User: A nanobody has to grip a largely helical surface where exposed hydrophobic side chains lie among acids and lysines. How can it cover the greasy parts without leaving buried charges unpaired? The target is a plasmid stabilization system protein from the Chryseobacterium group.

Target sequence: MAYKIVLSPKAEIEISDAFYYYSRFSKSAAKSFKKQLSDSYRKIRQNPFFEKKYYNVRILPFSKYPYIILFRVDETAKKVFVLSVFCTHQNPEKYP

Starting nanobody: QVQLVETGGGLVQAGGSLRLSCATSGFTVRASDAGWYRQAPGKERELVASISAFGDIKYADSVKGRFTISRDNAKNTISLEMNSLKPDDTAVYYCNIRSIAQMDENNWGQGTQVTVSS

Predicted complex (target, then binder):
């Protein structure tokens, strides 16, 4: 059974802002971002045990966009709690 | 948790106007595809108007020129302005929103009754 994704309010806003950012350049850019997000969600739902960054927080970076998904896994509930989806910079101290 | 609440329904005489509003929480309407649907008793739910995340708007032929869908990003609401109402517009009206952040999962409100008397 696949995991259910649950978004934090922070992650919802961050995704919406990213989508809007790319849509100002073109519909194609925004659609590509959406596809990267959808593909990442699919991977996490099927097998969420990606590399831990710290404590119980795991990461999955986008392959073609400078964004990282931060999430935690609740195996008992079969849920993945997406904590943040943020734009990566050269300064990792800005990571949540 | 995602929540949608429709308001603005009621009883109106033919030729009158109503404005429906869909208040949303748990996601942002700016990055969503949204629409208004209606269902009369004994009939299937049908699309009335839609607005995409890119602002593309479509209307059912039966309401074109009379209804206007709009999105207010600051208030996080979707609205349907209904003018020149006809008895055939009588139905329960439902808001539907699909956020890209929520993997385009359909989210429905509980509906608001619109009744147009002749």
């Amino acid at each position: 059974m696949a995991y259910k994704i649950v978004l934090s309010p922070k992650a919802e806003i961050e995704i919406s802002d990213a989508f809007y950012y790319y849509s100002r350049f073109s519909k194609s850019a925004a659609k590509s971002f959406k596809k990267q997000l959808s593909d990442s969600y699919r991977k996490i739902r099927q097998n969420p045990f990606f590399e831990k960054k710290y404590y119980n927080v795991r990461i999955l970076p986008f392959s073609k966009y400078p964004y990282i998904i931060l999430f935690r896994v609740d195996e008992t509930a079969k849920k993945v709690f997406v904590l943040s989806v943020f734009c990566t910079h050269q300064n990792p101290e800005k990571y949540p | 948790q995602v929540q949608l609440v429709e308001t603005g329904g009621g009883l109106v005489q033919a030729g009158g106007s109503l404005r429906l509003s869909c208040a949303t929480s748990g996601f942002t309407v700016r990055a969503s595809d949204a629409g208004w649907y209606r269902q009369a008793p004994g009939k299937e739910r049908e699309l009335v108007a839609s607005i995409s995340a890119f602002g593309d708007i479509k209307y059912a032929d039966s309401v074109k020129g009379r209804f206007t869908i709009s999105r207010d990003n600051a208030k996080n609401t979707i609205s349907l302005e209904m003018n020149s109402l006809k008895p055939d517009d009588t139905a329960v009206y439902y808001c539907n929103i699909r956020s890209i952040a929520q993997m385009d999962e359909n989210n429905w409100g509980q509906g608001t009754q619109v009744t147009v008397s002749s």

Reply: We can follow that through rounds of binder substitutions, each compared with the parent sequence, meaning the best design so far. All structures and outcomes here are model predictions, so experiments might show something different. Numbering is sequential along each chain and follows no antibody scheme.

User: The first round is Ile100Leu in CDR3, where the isoleucine rests against the target's Ile15, Phe19 and Lys34. Does the variant lose affinity?

Reply: Yes, it is predicted to. Leucine keeps those partners and reaches target Leu37. Binder Arg30 gains a hydrogen bond to target Ser16, while binder Ser99 loses its bond to target Glu12. Moving the side chain's branch point may shift the loop.

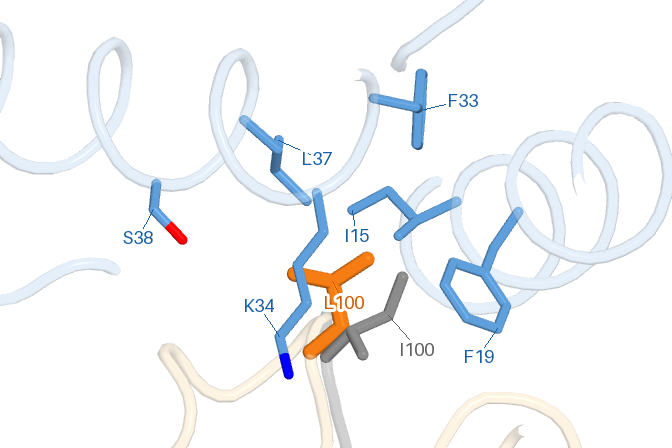
Ile100Leu, with the old side chain gray, the new one orange, and target residues including Ile15, Phe19 and Leu37 blue. Throughout, dashed lines are the polar contacts of just the one model drawn; the text follows the consensus of the predictions, so the two can differ.

User: In CDR1, Ala31 touches target Ser16 and Phe19, and in CDR2, Asp56 forms a salt bridge with target Lys27. Which direction does affinity move with Ala31Leu+Asp56Tyr?

Reply: Steeply downward in the prediction, with no reliable placement of the binder. Leucine may crowd the helix, but its effect cannot be separated from the tyrosine's.

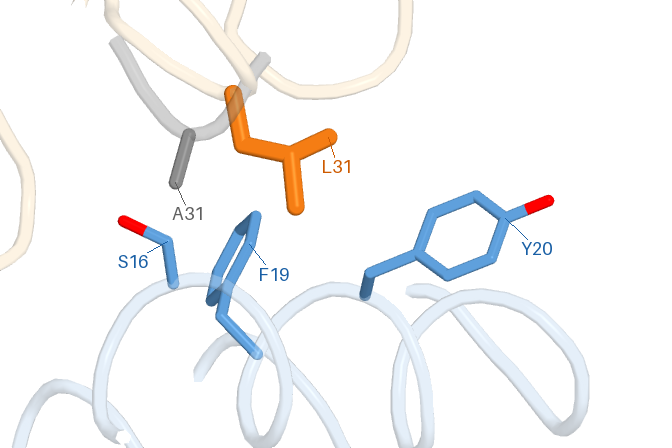
Ala31Leu beside target Ser16, Phe19 and Tyr20.

User: Would Asp56Ala alone, removing the acid that pairs with target Lys27, leave the nanobody binding any differently?

Reply: No, essentially no differently in the model, and the parent sequence stays. Alanine makes no lasting contact, binder Asp104 switches from target Lys34 to Arg45, and binder Met103 reaches target Leu37. The bridge to Lys27 seems dispensable here.

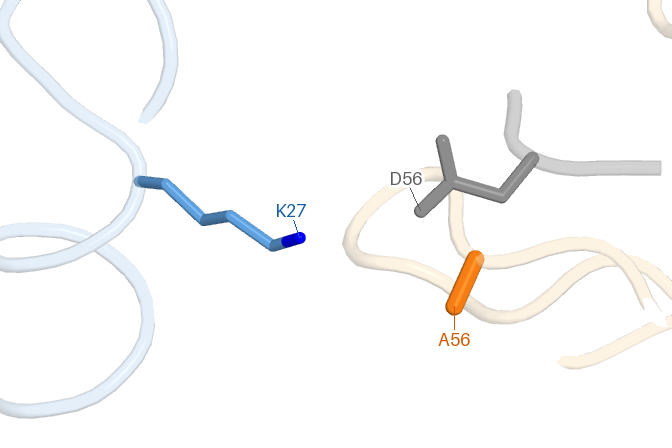
Asp56Ala beside target Lys27.

User: Phe54 in CDR2 lies against target Phe19, Ser23, Lys27, Ala30 and Lys31. Tell me whether Phe54Glu affects binding.

Reply: It seems to: predicted binding improves, and this becomes the parent sequence. Glutamate lies along target Lys27 and Lys31 and pairs with Lys34. Binder Asp33 also bridges to Lys34, binder Asp56 adds target Lys31, and binder Asp104 moves to target Arg45. This lysine-rich stretch probably suits a carboxylate better than an aromatic ring.

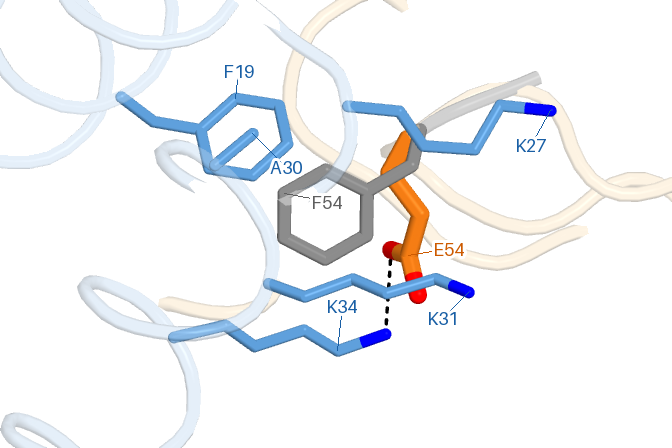
Phe54Glu near target Lys27, Lys31 and Lys34, with the old binder laid onto the new pose.

User: Binder Ala31 sits against target Ser16 and Phe19, Ile100 against target Ile15, Phe19 and Lys34, and Asp104 pairs with target Arg45. Up, down or flat: binding after Ala31Met+Ile100Asp+Asp104Glu?

Reply: Far down, by prediction, and no dependable complex emerges. Burying aspartate against hydrophobic residues would cost it its surrounding water, a plausible cause, though the other substitutions may contribute.

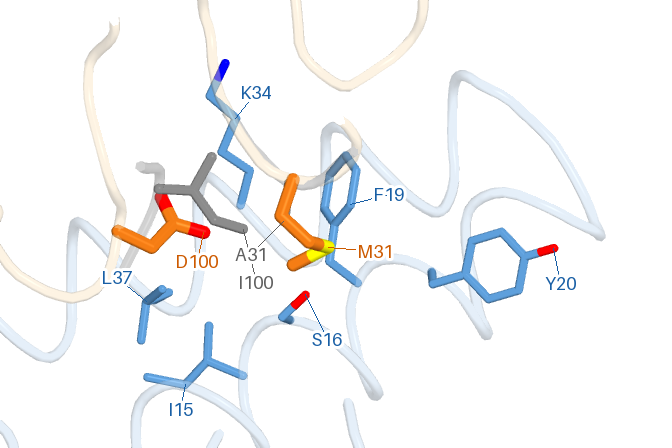
Ile100Asp and Ala31Met near target Ile15, Ser16 and Phe19, with the variant laid onto the earlier design's pose.

User: Binder Asp56 pairs with target Lys27 and Lys31, Ser99 hydrogen-bonds to target Glu12, and Ile100 covers the patch around target Phe19. Would Asp56Thr+Ser99Glu+Ile100Glu bind better or worse than the parent sequence?

Reply: Much worse, according to the model, which cannot settle on a bound arrangement. One new glutamate may repel target Glu12 while the other puts charge on a greasy surface.

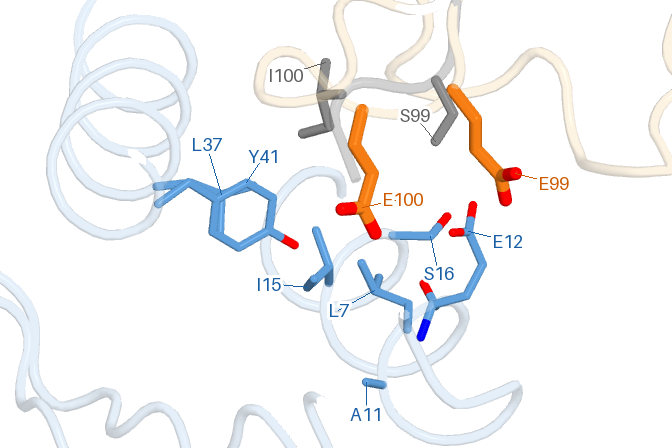
Ile100Glu and Ser99Glu near target Glu12 and Ile15, with the variant overlaid on the earlier design's pose.

User: Binder Arg30 pairs with target Asp17 and leans on Tyr20. Binder Ser52 grazes target Lys34, and our Glu54 bridges to that lysine. Does Arg30Tyr+Ser52Lys+Glu54Asp lose affinity?

Reply: Yes, computed affinity is lost. Tyrosine touches target Ser16 and Tyr20 and hydrogen-bonds to Asp17, the new lysine finds no steady partner, and the shorter acid bridges to target Lys31 instead of Lys34. Shortening the acid or adding positive charge near the target's lysines could be responsible.

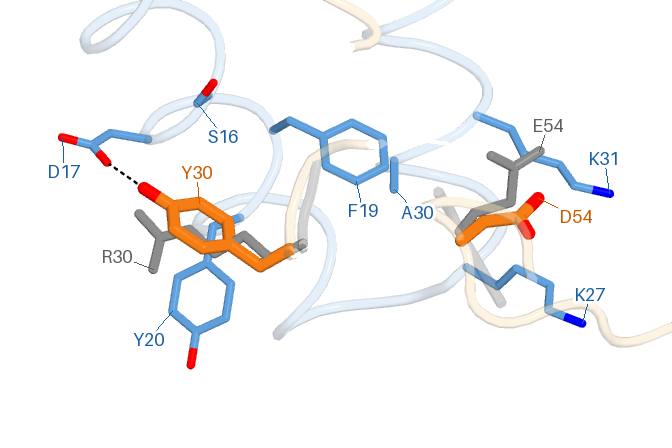
Arg30Tyr and Glu54Asp with target Asp17, Tyr20, Lys27 and Lys31.

User: Phe27 in CDR1 touches target Glu12, and binder Ile100 still meets target Ile15, Phe19 and Lys34. Which way does affinity move with Phe27Tyr+Ile100Tyr?

Reply: Sharply downward, as modelled, leaving no trustworthy pose. Tyrosine may be too bulky at position 100, although this round does not isolate it.

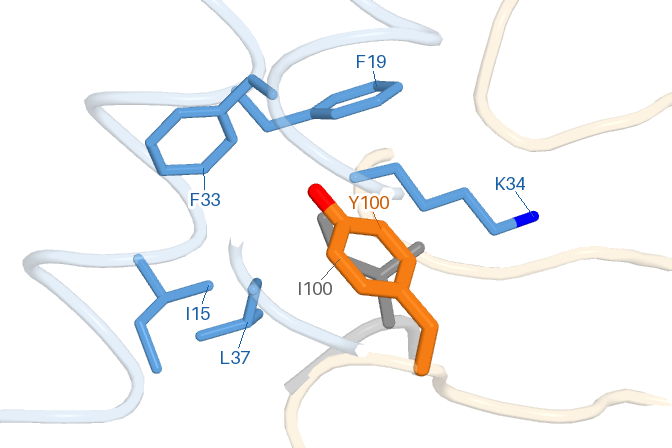
Ile100Tyr among target Ile15, Phe19, Lys34 and Leu37.

User: Would Ile100Phe alone, at that same patch, leave binding any different?

Reply: Yes, it is predicted to be much weaker. The ring keeps isoleucine's partners and adds target Leu37, but binder Ser99, Ala101 and Gln102 all lose hold of target Glu12. The extra bulk seems to displace CDR3, and new CDR1 contacts do not compensate.

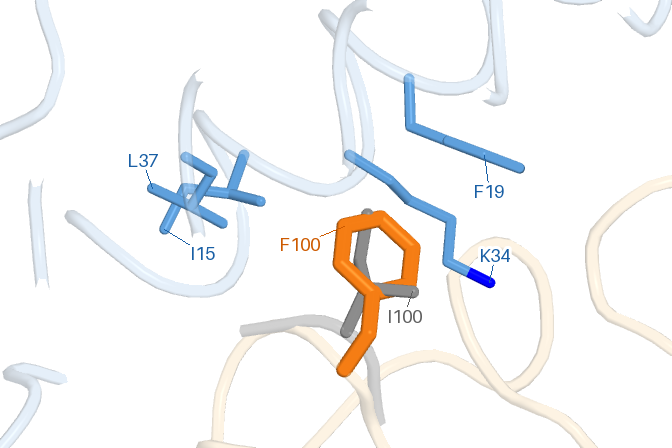
Ile100Phe among target Ile15, Phe19, Lys34 and Leu37.

User: Ser99 and Gln102 in CDR3 both hydrogen-bond to target Glu12. Tell me whether Ser99Arg+Gln102Arg affects binding.

Reply: It appears to: modelled binding improves, and both substitutions enter the parent sequence. Each arginine forms a salt bridge with Glu12, and Arg102 also lies against target Leu7 and hydrogen-bonds to its backbone. Binder Met103 trades target Tyr41 for Leu37. Long cationic side chains probably hold this acid better than neutral ones.

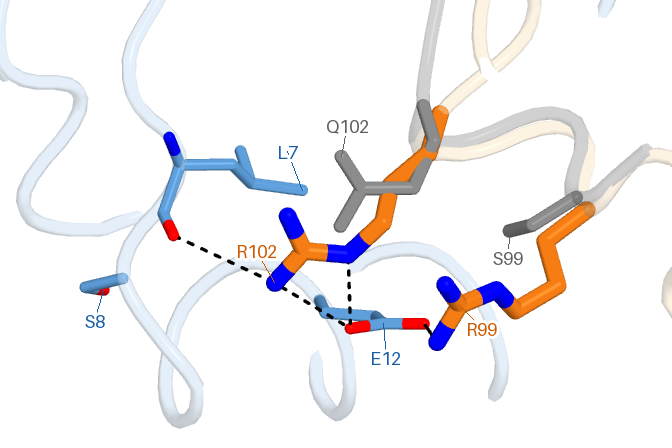
Gln102Arg and Ser99Arg with target Leu7, Ser8 and Glu12.

User: Ala53 in CDR2 touches target Phe19, as does binder Ile100, which also meets target Ile15 and Lys34. Up, down or flat after Ala53Met+Ile100Val?

Reply: Flat in the prediction, so neither is kept. Methionine reaches target Phe19 and Lys34, valine gives up target Ile15, and binder Asp33 loses its bridge to Lys34. The substitutions may each be neutral, or they may cancel.

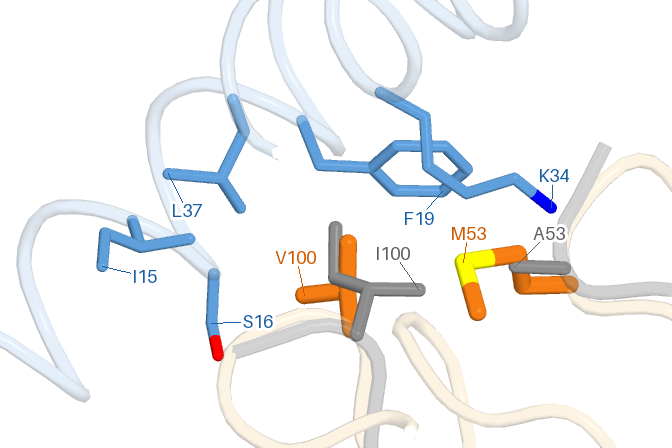
Ile100Val and Ala53Met with target Ile15, Phe19 and Lys34.

User: Binder Arg102 holds target Glu12 and the backbone of Leu7. Would Arg102Leu bind better or worse?

Reply: Worse than the parent sequence, the model suggests. Leucine settles against target Ile5 and Tyr41, and binder Met103 slips off target Leu37 and Ser38. Hydrophobic contact apparently cannot replace arginine's salt bridge and hydrogen bond.

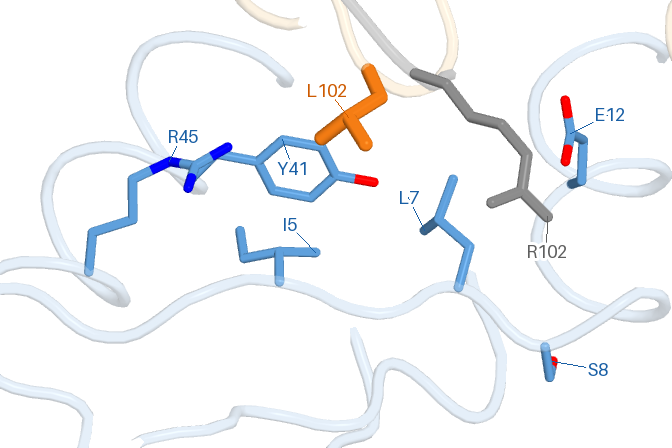
Arg102Leu with target Ile5, Leu7, Glu12 and Tyr41.

User: Binder Ala101 nestles against target Glu12 and Ile15, its backbone bonded to target Tyr41. Does Ala101Ser+Arg102Gly, which also removes that arginine from target Leu7 and Glu12, lose affinity?

Reply: Yes, a loss is expected. Serine keeps the backbone bond and hydrogen-bonds to Glu12, but glycine only brushes Tyr41. The missing arginine is a likely cause, given the previous round, and glycine may also loosen the loop.

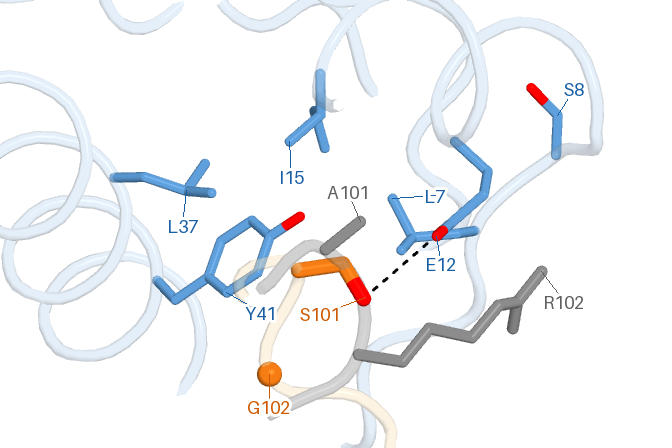
Ala101Ser and Arg102Gly with target Leu7, Glu12, Ile15 and Tyr41.

User: In CDR3, Arg98 has no steady target partner, while Arg99 and Arg102 pair with target Glu12. Which direction does affinity take with Arg98Glu+Arg99Ser+Arg102Met?

Reply: Downward, as computed. Serine hardly reaches Glu12, and methionine keeps only the contact with target Leu7. Stripping positive charge from a loop that faces an acid probably explains the loss.

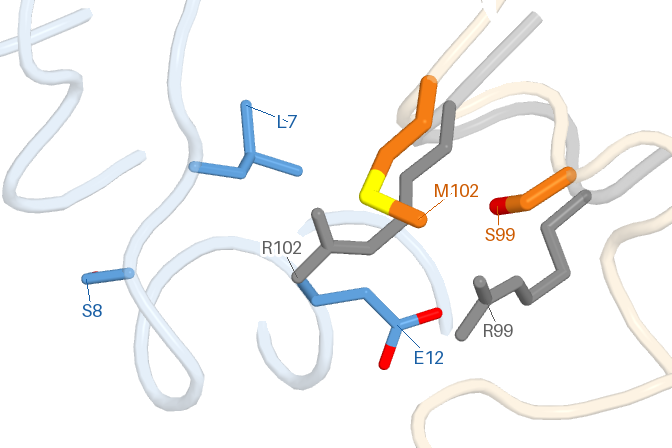
Arg102Met and Arg99Ser with target Leu7, Ser8 and Glu12.

User: Arg30 in CDR1 bridges to target Asp17 and rests on Tyr20. Would Arg30Leu bind any differently?

Reply: No, predicted binding is essentially the same, and the parent sequence stands. Leucine keeps only the Tyr20 contact, suggesting that this salt bridge adds little.

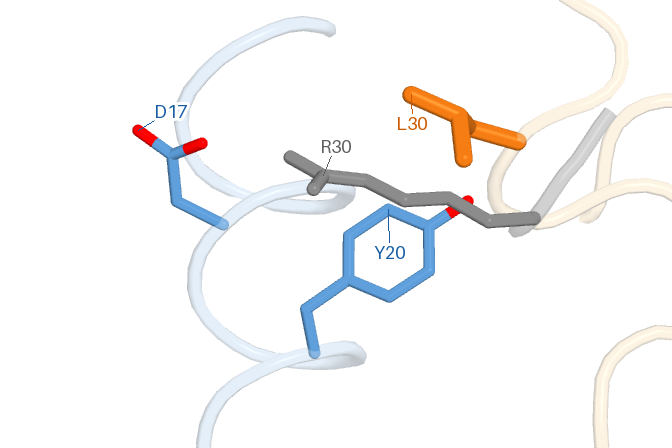
Arg30Leu beside target Asp17 and Tyr20.

User: Binder Ala101 fits against target Glu12 and Ile15, and Met103 against target Leu37 and Ser38. Tell me whether changing them along with that same arginine, as Arg30Leu+Ala101Tyr+Met103Trp, affects binding.

Reply: It seems to: computed binding weakens. Leucine stays on target Tyr20, tyrosine keeps alanine's contacts, and tryptophan meets target Tyr41 and Arg45. However, binder Arg99 loses its bridge to Glu12, and binder Ala31 and Ile100 lose target Ser16 and Ile15, respectively. Since Arg30Leu alone is neutral, the large rings are the likelier cause.

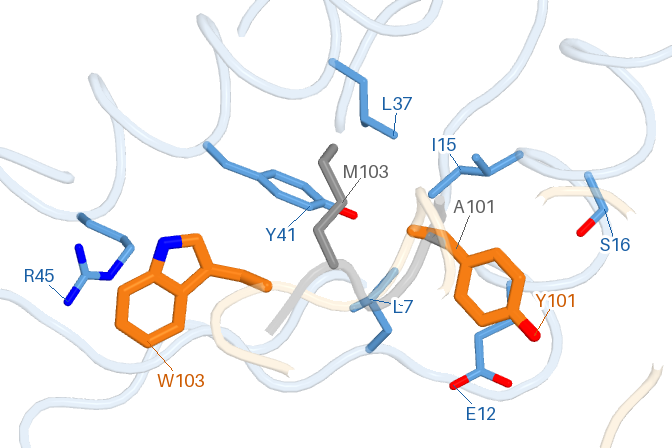
Ala101Tyr and Met103Trp with target Glu12, Ile15, Tyr41 and Arg45.

User: Arg30Trp again replaces the partner of target Asp17 and Tyr20. Is binding up, down or flat?

Reply: Flat, as modelled, so arginine stays. Tryptophan spreads over target Ser16, Phe19 and Tyr20 without the salt bridge. This position seems tolerant of quite different side chains.

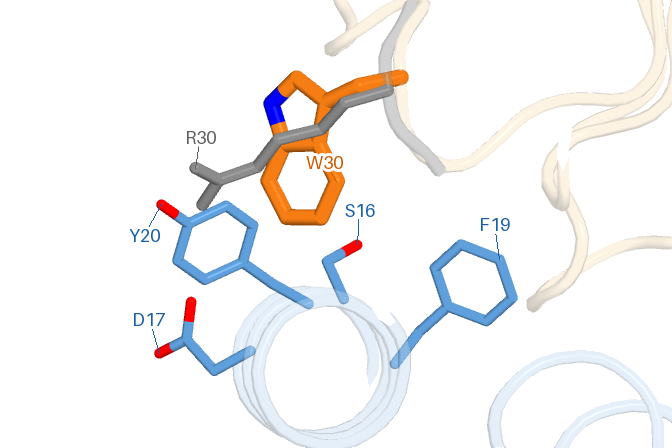
Arg30Trp with target Ser16, Asp17, Phe19 and Tyr20.

User: Binder Arg98 has no lasting target contact, Ile100 touches target Ile15, Phe19 and Lys34, and Asp104 pairs with target Arg45. Would Arg98Lys+Ile100Val+Asp104Ser bind better or worse?

Reply: Better, by prediction, and all three join the parent sequence. Valine keeps Phe19 and Lys34, while the new lysine and serine have no steady partners on the target. The contacts do not explain the gain, and no single substitution can be credited.

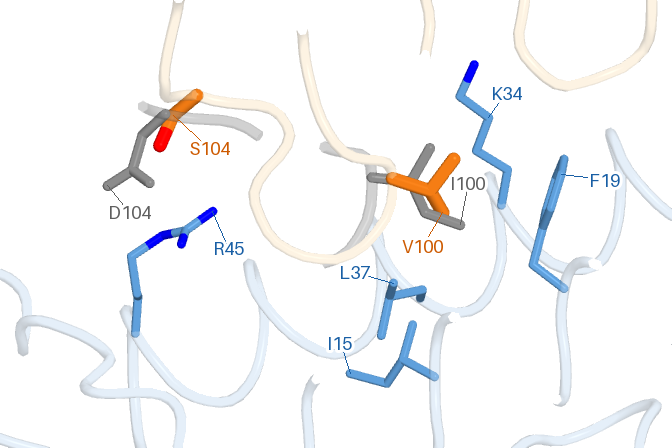
Ile100Val and Asp104Ser with target Ile15, Phe19, Lys34 and Arg45.

User: Binder Arg30 meets target Asp17 and Tyr20, Asp56 pairs with target Lys27 and Lys31, and Met103 now lies on target Lys34. Does Arg30Ile+Asp56Gln+Met103Leu lose affinity?

Reply: Yes, the predicted loss is large. Isoleucine keeps only Tyr20, glutamine just skims Lys31, and leucine stays on Lys34. Salt bridges that seemed dispensable separately may matter together, or Asp56 may count for more since it gained Lys31. The leucine could also contribute.

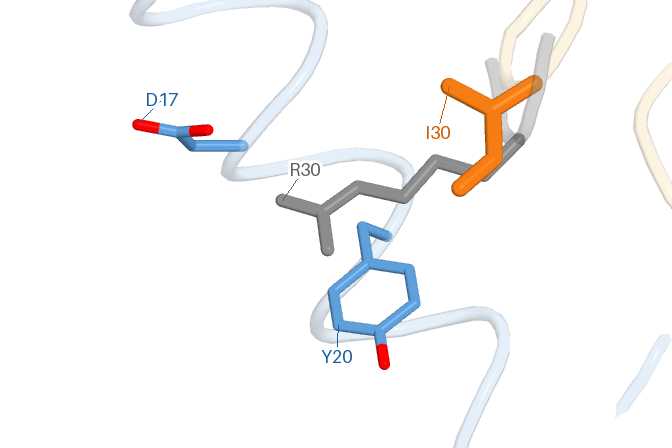
Arg30Ile beside target Asp17 and Tyr20.

User: Which design comes out best overall?

Reply: The one carrying Phe54Glu+Arg98Lys+Ser99Arg+Ile100Val+Gln102Arg+Asp104Ser. It is predicted to bind far better than the starting nanobody, with moderate confidence in the modelled interface.

Final sequence: QVQLVETGGGLVQAGGSLRLSCATSGFTVRASDAGWYRQAPGKERELVASISAEGDIKYADSVKGRFTISRDNAKNTISLEMNSLKPDDTAVYYCNIKRVARMSENNWGQGTQVTVSS

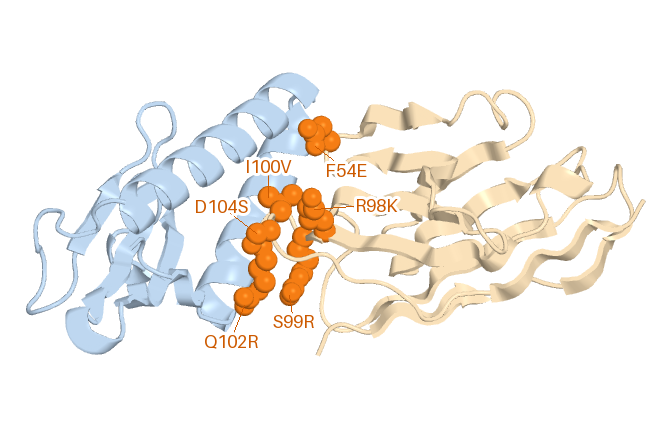
The whole final complex, with the target pale blue, the binder pale orange, and side chains that differ from the start as orange spheres.

User: What does this target want from a binder?

Reply: The predictions favor a compact hydrophobic centre with complementary charges on either side. On one side, glutamate at binder position 54, supported by Asp33 and Asp56, faces the target's Lys27, Lys31 and Lys34. On the other, arginines at binder positions 99 and 102 engage target Glu12. The evidence is clearest for Arg102, which also bonds to the backbone of target Leu7.

Between them, the patch around target Ile15 and Phe19 favors a beta-branched valine or isoleucine at binder position 100, with alanines retained at 31, 53 and 101. Binder position 30 is more permissive, accepting arginine, leucine or tryptophan against target Tyr20.

The predictions argue against leucine or phenylalanine at position 100 and against giving up Arg102. Acids or tyrosine at 100 and larger residues at 31 or 101 also look best avoided, although those appear only in combination with other substitutions.